The target is a plasmid stabilization protein.

Target sequence: MDIELTNFFKKKAQKLIKKDPSLNSALKKQINLFRSNPFYPSLHLHKLQGKRSEQYAIKIKSDLRALSIKSMDKKDTYIFFDLVTHDEY

Starting nanobody, numbered sequentially along the chain: EVQLVESGGRLVRTGGSLRLSCAASGSTLSLYNMGWFRQAPGKEREVVALINGRDGDSWHADFVKGRFTISRDNAKNTVYLQMNSLKPEDTAVYYCAALFIRRFRWYWGQGTQVTVSS

In silico complex, binder last:
């Protein structure tokens, strides 16, 4: 699995890491698990609802999830476009 | 909930330009992640471009970079897709979509047909 991060994702990650530096290692760990196997139980893979959706949420920490969408033009590539807290949910 | 209506799809020649519009009602676009998707006959629906409703940061798929631009007008509650240098391969139904995070749900318009002739 390959990943691509949007500018918005990177900016939000930087802001959250500044407030909680432990997030940097958590984010790297969970993204690396996703690269290896998106079905690892610790990822808590959740498909977003809606017709014809290839979009997923994975757990980064207890209150934080990363949102992605599958690219159809690049092999096995996912575009991570947002980070959302439980309160945004 | 949000309702999305696409417009602007039509027949154009190779090399031509077209602007698609997506008018939202029932909610403001600043509350959503928005995107344009397309689906050609016999193919899966694919993401073309994304825009964050709050700050307007955008992302474009590599196959449209330099040719297509997603943008928004919050005053008109409308998202656009400017399509330049059109190719026959761009022929598809184009869908506007909005992600409402609280329900983990994408809302979709009915689509607008774009046909690019040689």

All structures and binding effects described here come from computation rather than measurement.

## Mutant 1: position 101

Swapping the binder's isoleucine 101 to arginine, in CDR3, leaves predicted recognition of the target about equal to that of the starting design. The isoleucine lies against target Val84 and Tyr89. Arginine keeps the valine contact and trades the tyrosine for a salt bridge to target Asp82, apparently an even exchange. The starting sequence remains the working design.

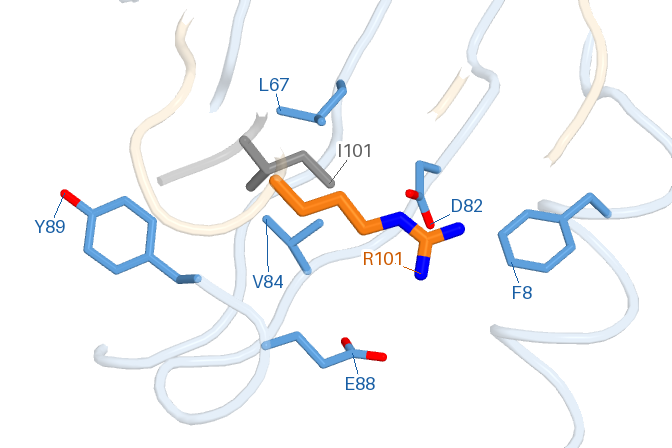
Isoleucine 101 (old side chain, gray) to arginine (new, orange), with target residues including Asp82, Val84 and Tyr89 in blue. In every panel, a dashed line is a polar contact in that particular model; the text counts only contacts that most of the models share.

## Mutant 2: position 59

Changing tryptophan 59 to arginine in the binder's CDR2 is expected to weaken binding severely. The indole hydrogen-bonds to target Glu4 and rests against Glu4, Thr6 and Ile79. Arginine could in principle pair with that glutamate, but the mutant cannot be placed reliably on the target. Charge is probably no substitute for the broad, flat ring, and Trp59 stays.

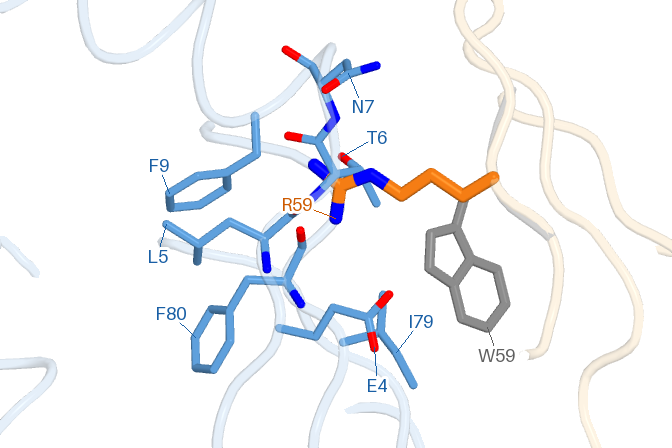
Tryptophan 59 to arginine, overlaid on the earlier design's pose, near target Glu4, Thr6 and Ile79.

## Mutant 3: position 57

The aspartate 57 to leucine mutant, also in CDR2, is predicted to be a far weaker binder than the working design. The aspartate touches target Phe8 and forms a salt bridge with target Lys11. Leucine has a similar branched shape but no charge, so the missing ion pair is a plausible cause, although this mutant has no trustworthy pose to inspect. The swap is dropped.

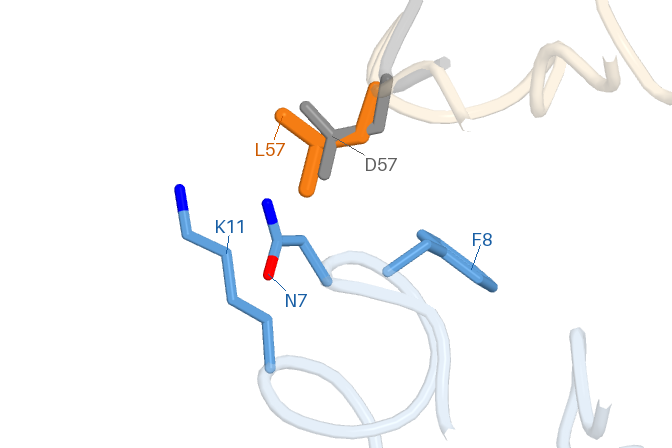
Aspartate 57 to leucine, with target Asn7, Phe8 and Lys11.

## Mutant 4: position 104

Versus the working design, a binder with phenylalanine 104 changed to leucine is predicted to bind better. In CDR3, the phenylalanine contacts target Leu48 and Tyr89, and its backbone hydrogen-bonds to that of target Gln49. Leucine keeps only Tyr89 from that set and picks up target Leu67 and Val84.

Nearby, binder Ile101 eases off target Val84, and binder Arg102 moves from target Tyr89 to Glu88. The smaller, branched side chain seems to fit this hydrophobic patch better than a ring does. Leu104 enters the working design.

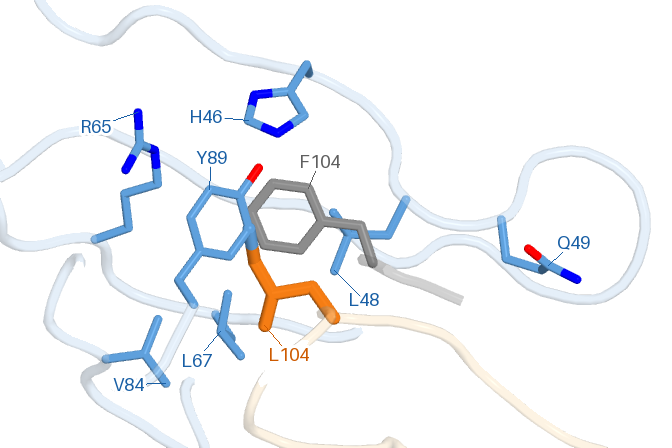
Phenylalanine 104 to leucine, among target Leu48, Gln49, Leu67, Val84 and Tyr89.

## Mutant 5: position 106

Tryptophan 106 to leucine in the binder's CDR3 is expected to lower affinity for the target. The tryptophan spans target Gln49, Gln55, Ile69 and Phe81, with a hydrogen bond to Gln55, whereas leucine reaches only target Ser53. This partly polar, partly greasy surface likely needs both the breadth of the indole and its hydrogen-bond donor. Trp106 is retained.

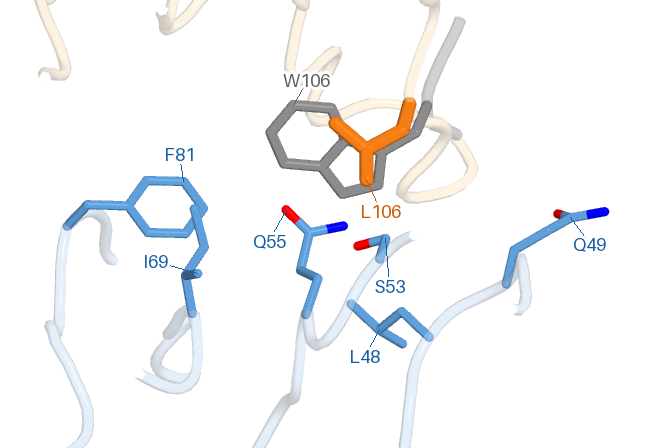
Tryptophan 106 to leucine, with target Gln49, Ser53, Gln55, Ile69 and Phe81.

## Mutant 6: position 54

With the binder's arginine 54 changed to asparagine, computed recognition is about level with the working design. This CDR2 arginine sits near target Lys12, a potentially repulsive pairing, while asparagine makes no lasting contact. Elsewhere, binder Ile101 regains target Val84, and binder Trp108 hydrogen-bonds to the backbone of target Gly50. None of this yields a clear benefit, and the swap is not kept.

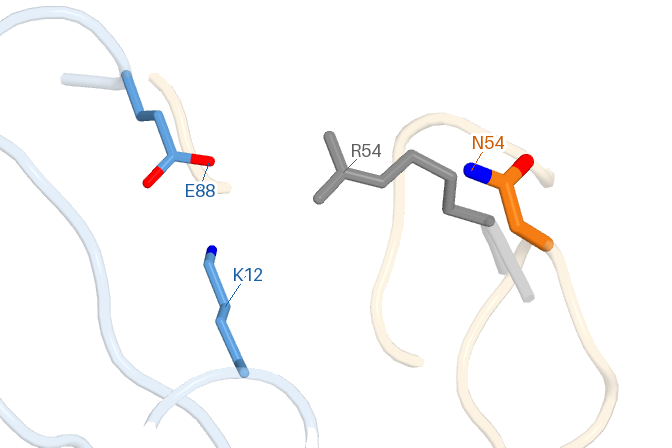
Arginine 54 to asparagine, with target Lys12 and Glu88.

## Mutant 7: position 52

Asparagine 52 to lysine, in the binder's CDR2, is expected to weaken binding greatly. Both side chains touch target Phe8, but in the mutant binder Asp55 loses that ring, and some CDR3 contacts shift. These modest changes do not fully explain so large a drop. A long, charged side chain may be hard to accommodate beside the phenylalanine. Asn52 stays.

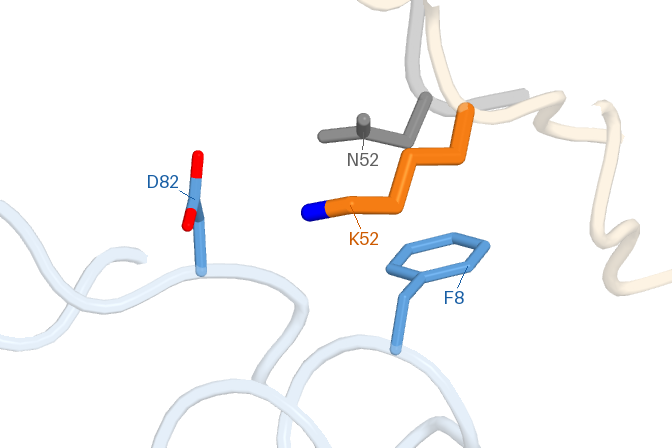
Asparagine 52 to lysine, with target Phe8 and Asp82.

## Mutant 8: position 57

The aspartate 57 to alanine mutant is modelled as a weaker binder than the working design. Alanine still touches target Phe8 but cannot form the salt bridge to target Lys11, which supports the idea that the charge matters here. The penalty is milder than with leucine, perhaps because a methyl group adds no awkward bulk. The binder keeps Asp57.

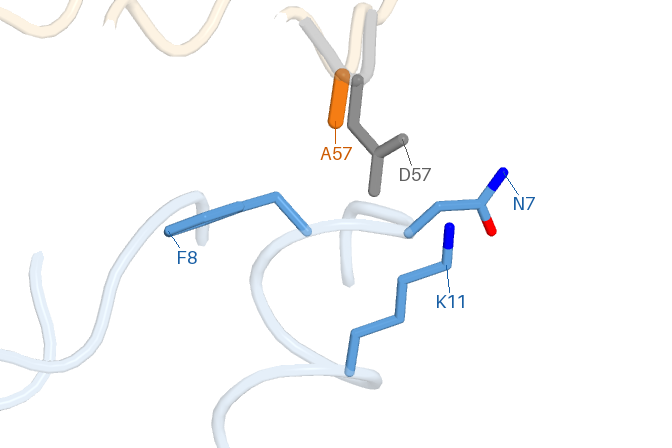
Aspartate 57 to alanine, beside target Asn7, Phe8 and Lys11.

## Mutant 9: position 103

Compared with the working design, the arginine 103 to glutamate mutant is predicted to bind about equally well. This CDR3 arginine only grazes target Glu88, and the glutamate finds no stable partner. Next door, binder Arg102 switches from target Glu88 to Tyr89. Tolerance of a full charge reversal suggests that position 103 is peripheral. The working design is unchanged.

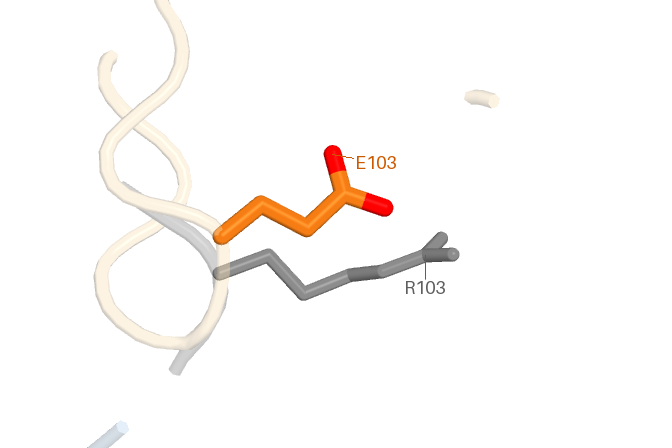
Arginine 103 to glutamate, with no target residue close enough to be drawn.

## Mutant 10: position 57

Aspartate 57 to tyrosine in the binder is expected to lower affinity sharply. The tyrosine lies against both Phe8 and Lys11 of the target, but the salt bridge is gone. Touching the lysine apparently cannot replace pairing with its charge, and, as with leucine, a bulky neutral residue does worse than alanine. The swap is discarded.

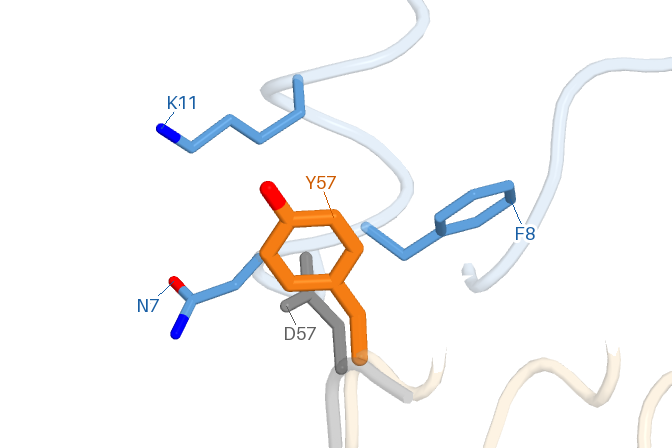
Aspartate 57 to tyrosine, near target Asn7, Phe8 and Lys11.

## Mutant 11: position 101

In the isoleucine 101 to valine mutant, predicted recognition is essentially that of the working design. With Leu104 in the binder, the isoleucine only brushes target Val84, Glu88 and Tyr89. Valine, one carbon smaller, settles against Val84. Little seems to depend on that extra carbon, and Ile101 remains.

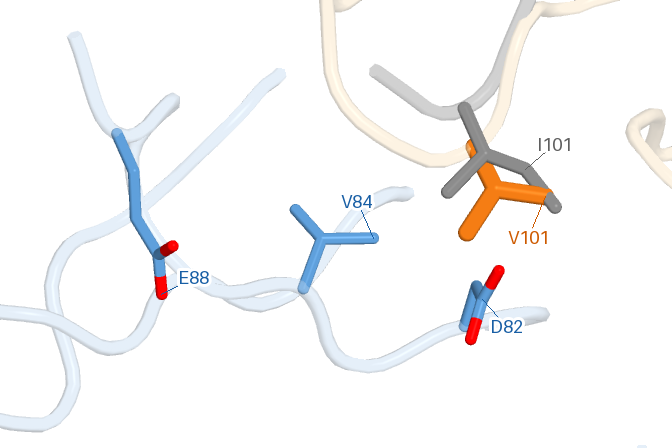
Isoleucine 101 to valine, with target Asp82, Val84 and Glu88.

## Mutant 12: position 52

Swapping the binder's asparagine 52 to phenylalanine is expected to weaken binding by a wide margin. The new ring reaches target Thr6 and Phe81 as well as Phe8, but its neighbours give ground: binder Asn33 loses target Phe81, and binder Asp55 and Asp57 both lose target Phe8. Together with the lysine result, this suggests that a large residue here disrupts the packing around it. Asn52 is kept.

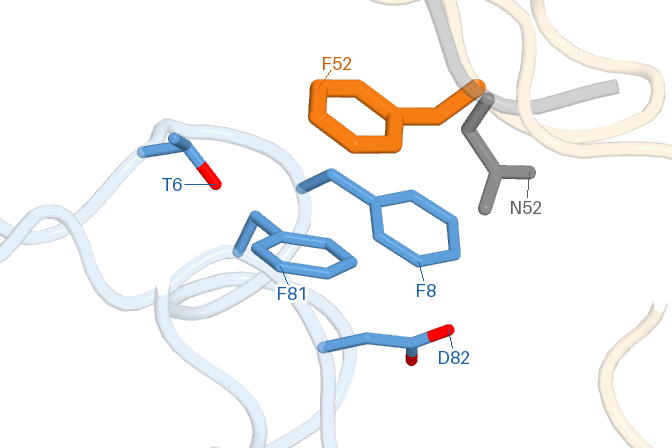
Asparagine 52 to phenylalanine, among target Thr6, Phe8, Phe81 and Asp82.

## Mutant 13: position 59

The tryptophan 59 to serine mutant is computed to be a much weaker binder than the working design. Its position on the target is uncertain, so new contacts cannot be assigned. Serine can donate a hydrogen bond, but it is presumably too short to cover target Glu4, Thr6 and Ile79 as the indole does. The swap is rejected.

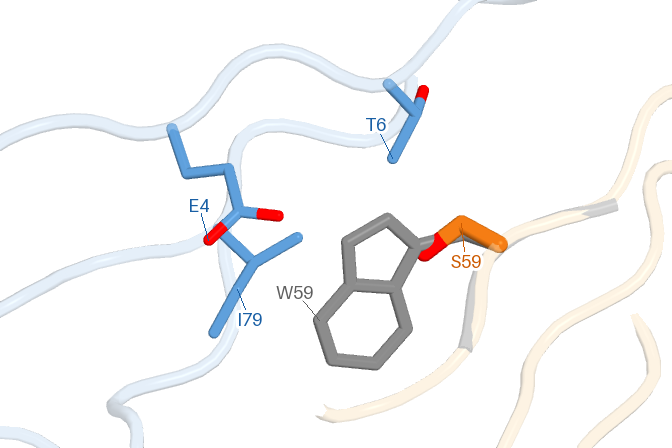
Tryptophan 59 to serine, superposed on the earlier design's pose, with target Glu4, Thr6 and Ile79.

## Mutant 14: position 104

Against the working design, the leucine 104 to tyrosine mutant is predicted to bind worse. Tyrosine keeps target Leu67 and Tyr89 and adds Leu48, but gives up Val84. The original phenylalanine also misses that valine, so leucine's advantage may lie in a shape that meets target Leu67 and Val84 together. The binder retains Leu104.

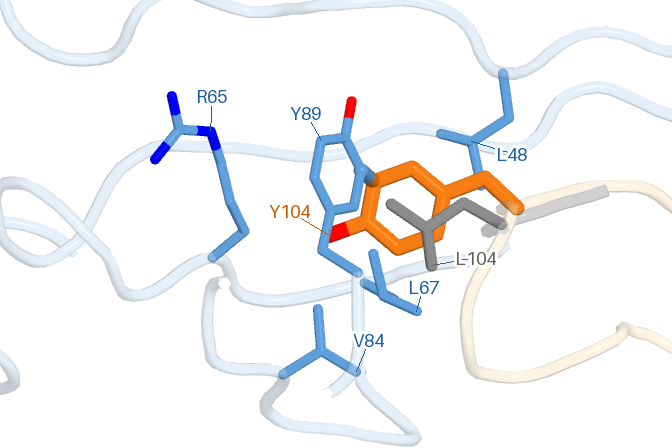
Leucine 104 to tyrosine, with target Leu48, Leu67, Val84 and Tyr89.

## Mutant 15: position 55

Aspartate 55 to methionine in the binder's CDR2 is expected to leave affinity roughly intact. Methionine preserves the contact with target Phe8 and loses a salt bridge to target Lys11. That bridge looks dispensable, perhaps because binder Asp57 still pairs with the same lysine. With no clear gain, the swap is not carried forward.

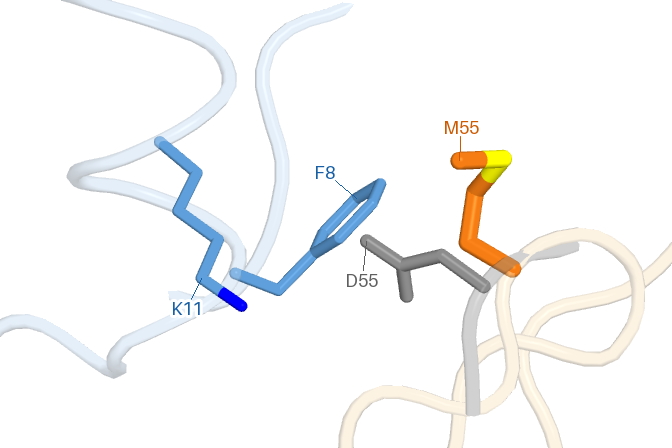
Aspartate 55 to methionine, beside target Phe8 and Lys11.

## Mutant 16: position 59

With the binder's tryptophan 59 changed to valine, predicted recognition is far poorer than in the working design. As with arginine and serine, no dependable binding mode emerges. A small hydrophobic side chain probably cannot span target Thr6 and Ile79, and it has no hydrogen bond to offer target Glu4. Trp59 remains.

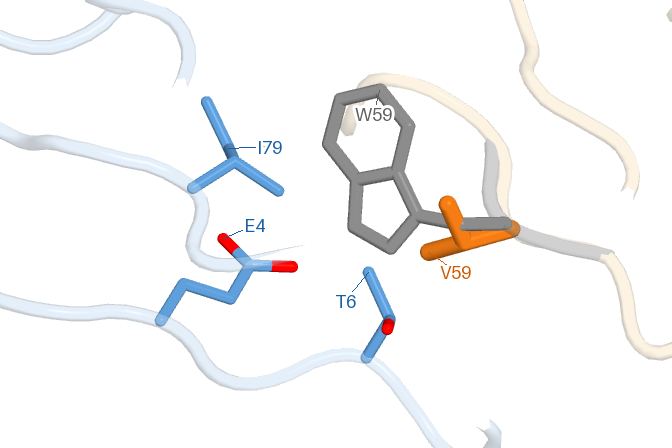
Tryptophan 59 to valine, laid onto the earlier design's pose, near target Glu4, Thr6 and Ile79.

## Mutant 17: position 33

Asparagine 33 to tryptophan, in the binder's CDR1, is expected to improve binding. The asparagine touches target Phe81 and hydrogen-bonds to target Asp82. Tryptophan preserves both interactions, lies against Asp82 and extends to target Phe8, although binder Arg102 loses target Glu88. The gain plausibly comes from adding aromatic packing without giving up the polar anchor. Trp33 joins Leu104 in the working design.

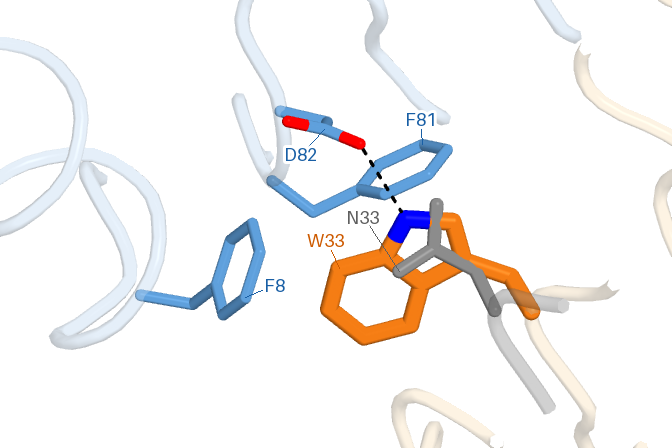
Asparagine 33 to tryptophan, with target Phe8, Phe81 and Asp82.

## Mutant 18: position 101

In this new background, the isoleucine 101 to arginine mutant is predicted to be little different from the working design in binding. Isoleucine now contacts target Val84 and Glu88, while arginine keeps only Glu88 and this time forms no salt bridge to Asp82. Binder Tyr32 gains contact with target Val84 and Asp82, hydrogen-bonding to the latter, and binder Trp106 loses target Ile69. These changes appear to cancel, so Ile101 stays.

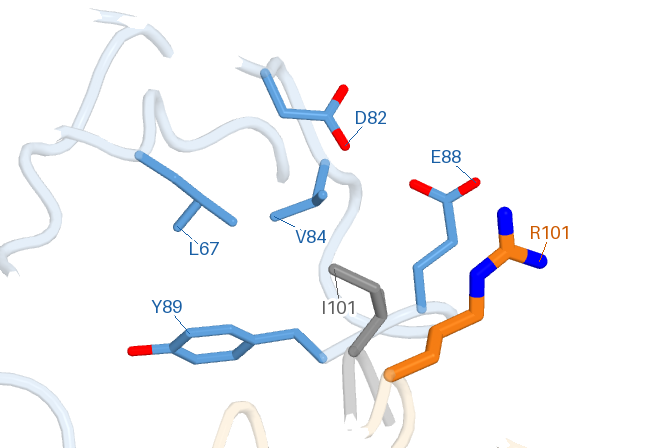
Isoleucine 101 to arginine, near target Asp82, Val84, Glu88 and Tyr89.

## The resulting design

The best design overall carries phenylalanine 104 to leucine and asparagine 33 to tryptophan. It is predicted to bind far better than the starting nanobody, with moderate confidence in the modelled interface.

Final sequence: EVQLVESGGRLVRTGGSLRLSCAASGSTLSLYWMGWFRQAPGKEREVVALINGRDGDSWHADFVKGRFTISRDNAKNTVYLQMNSLKPEDTAVYYCAALFIRRLRWYWGQGTQVTVSS

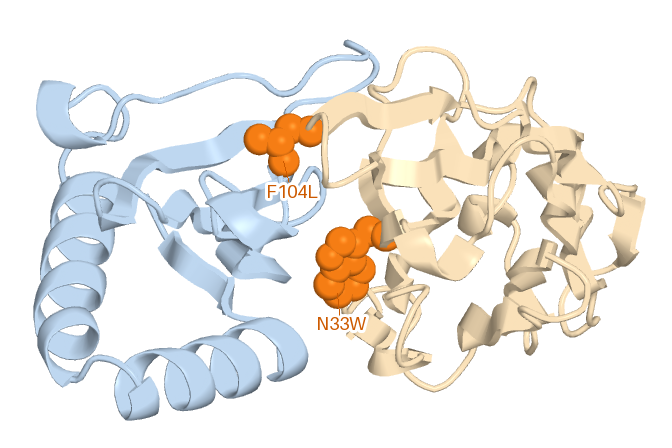
The whole final complex, with the target in pale blue, the binder in pale orange and the side chains that differ from the start as orange spheres.

## What this target wants

The predictions favor tryptophan where the target offers a hydrophobic surface beside a hydrogen-bond acceptor. Binder Trp33 covers target Phe8 and Phe81 while bonding to Asp82, binder Trp59 covers target Thr6 and Ile79 while bonding to Glu4, and binder Trp106 covers target Leu48 and Ile69 while bonding to Gln55.

They also favor a branched aliphatic leucine at binder position 104, against target Leu67 and Tyr89, a compact asparagine at 52, beside target Phe8, and a negatively charged aspartate at 57, paired with target Lys11. Binder Phe37, Val47, Leu50 and Leu99 add hydrophobic contact around target Ile69 and Phe81, though no swap tests them. Binder positions 54, 55, 101 and 103 tolerate the swaps tried but gain nothing clear from them.

For predicted affinity, the changes to avoid in the binder are replacing the indole at 59 or 106, enlarging 52, putting an aromatic ring at 104, and removing the charge at 57, especially with a bulky residue.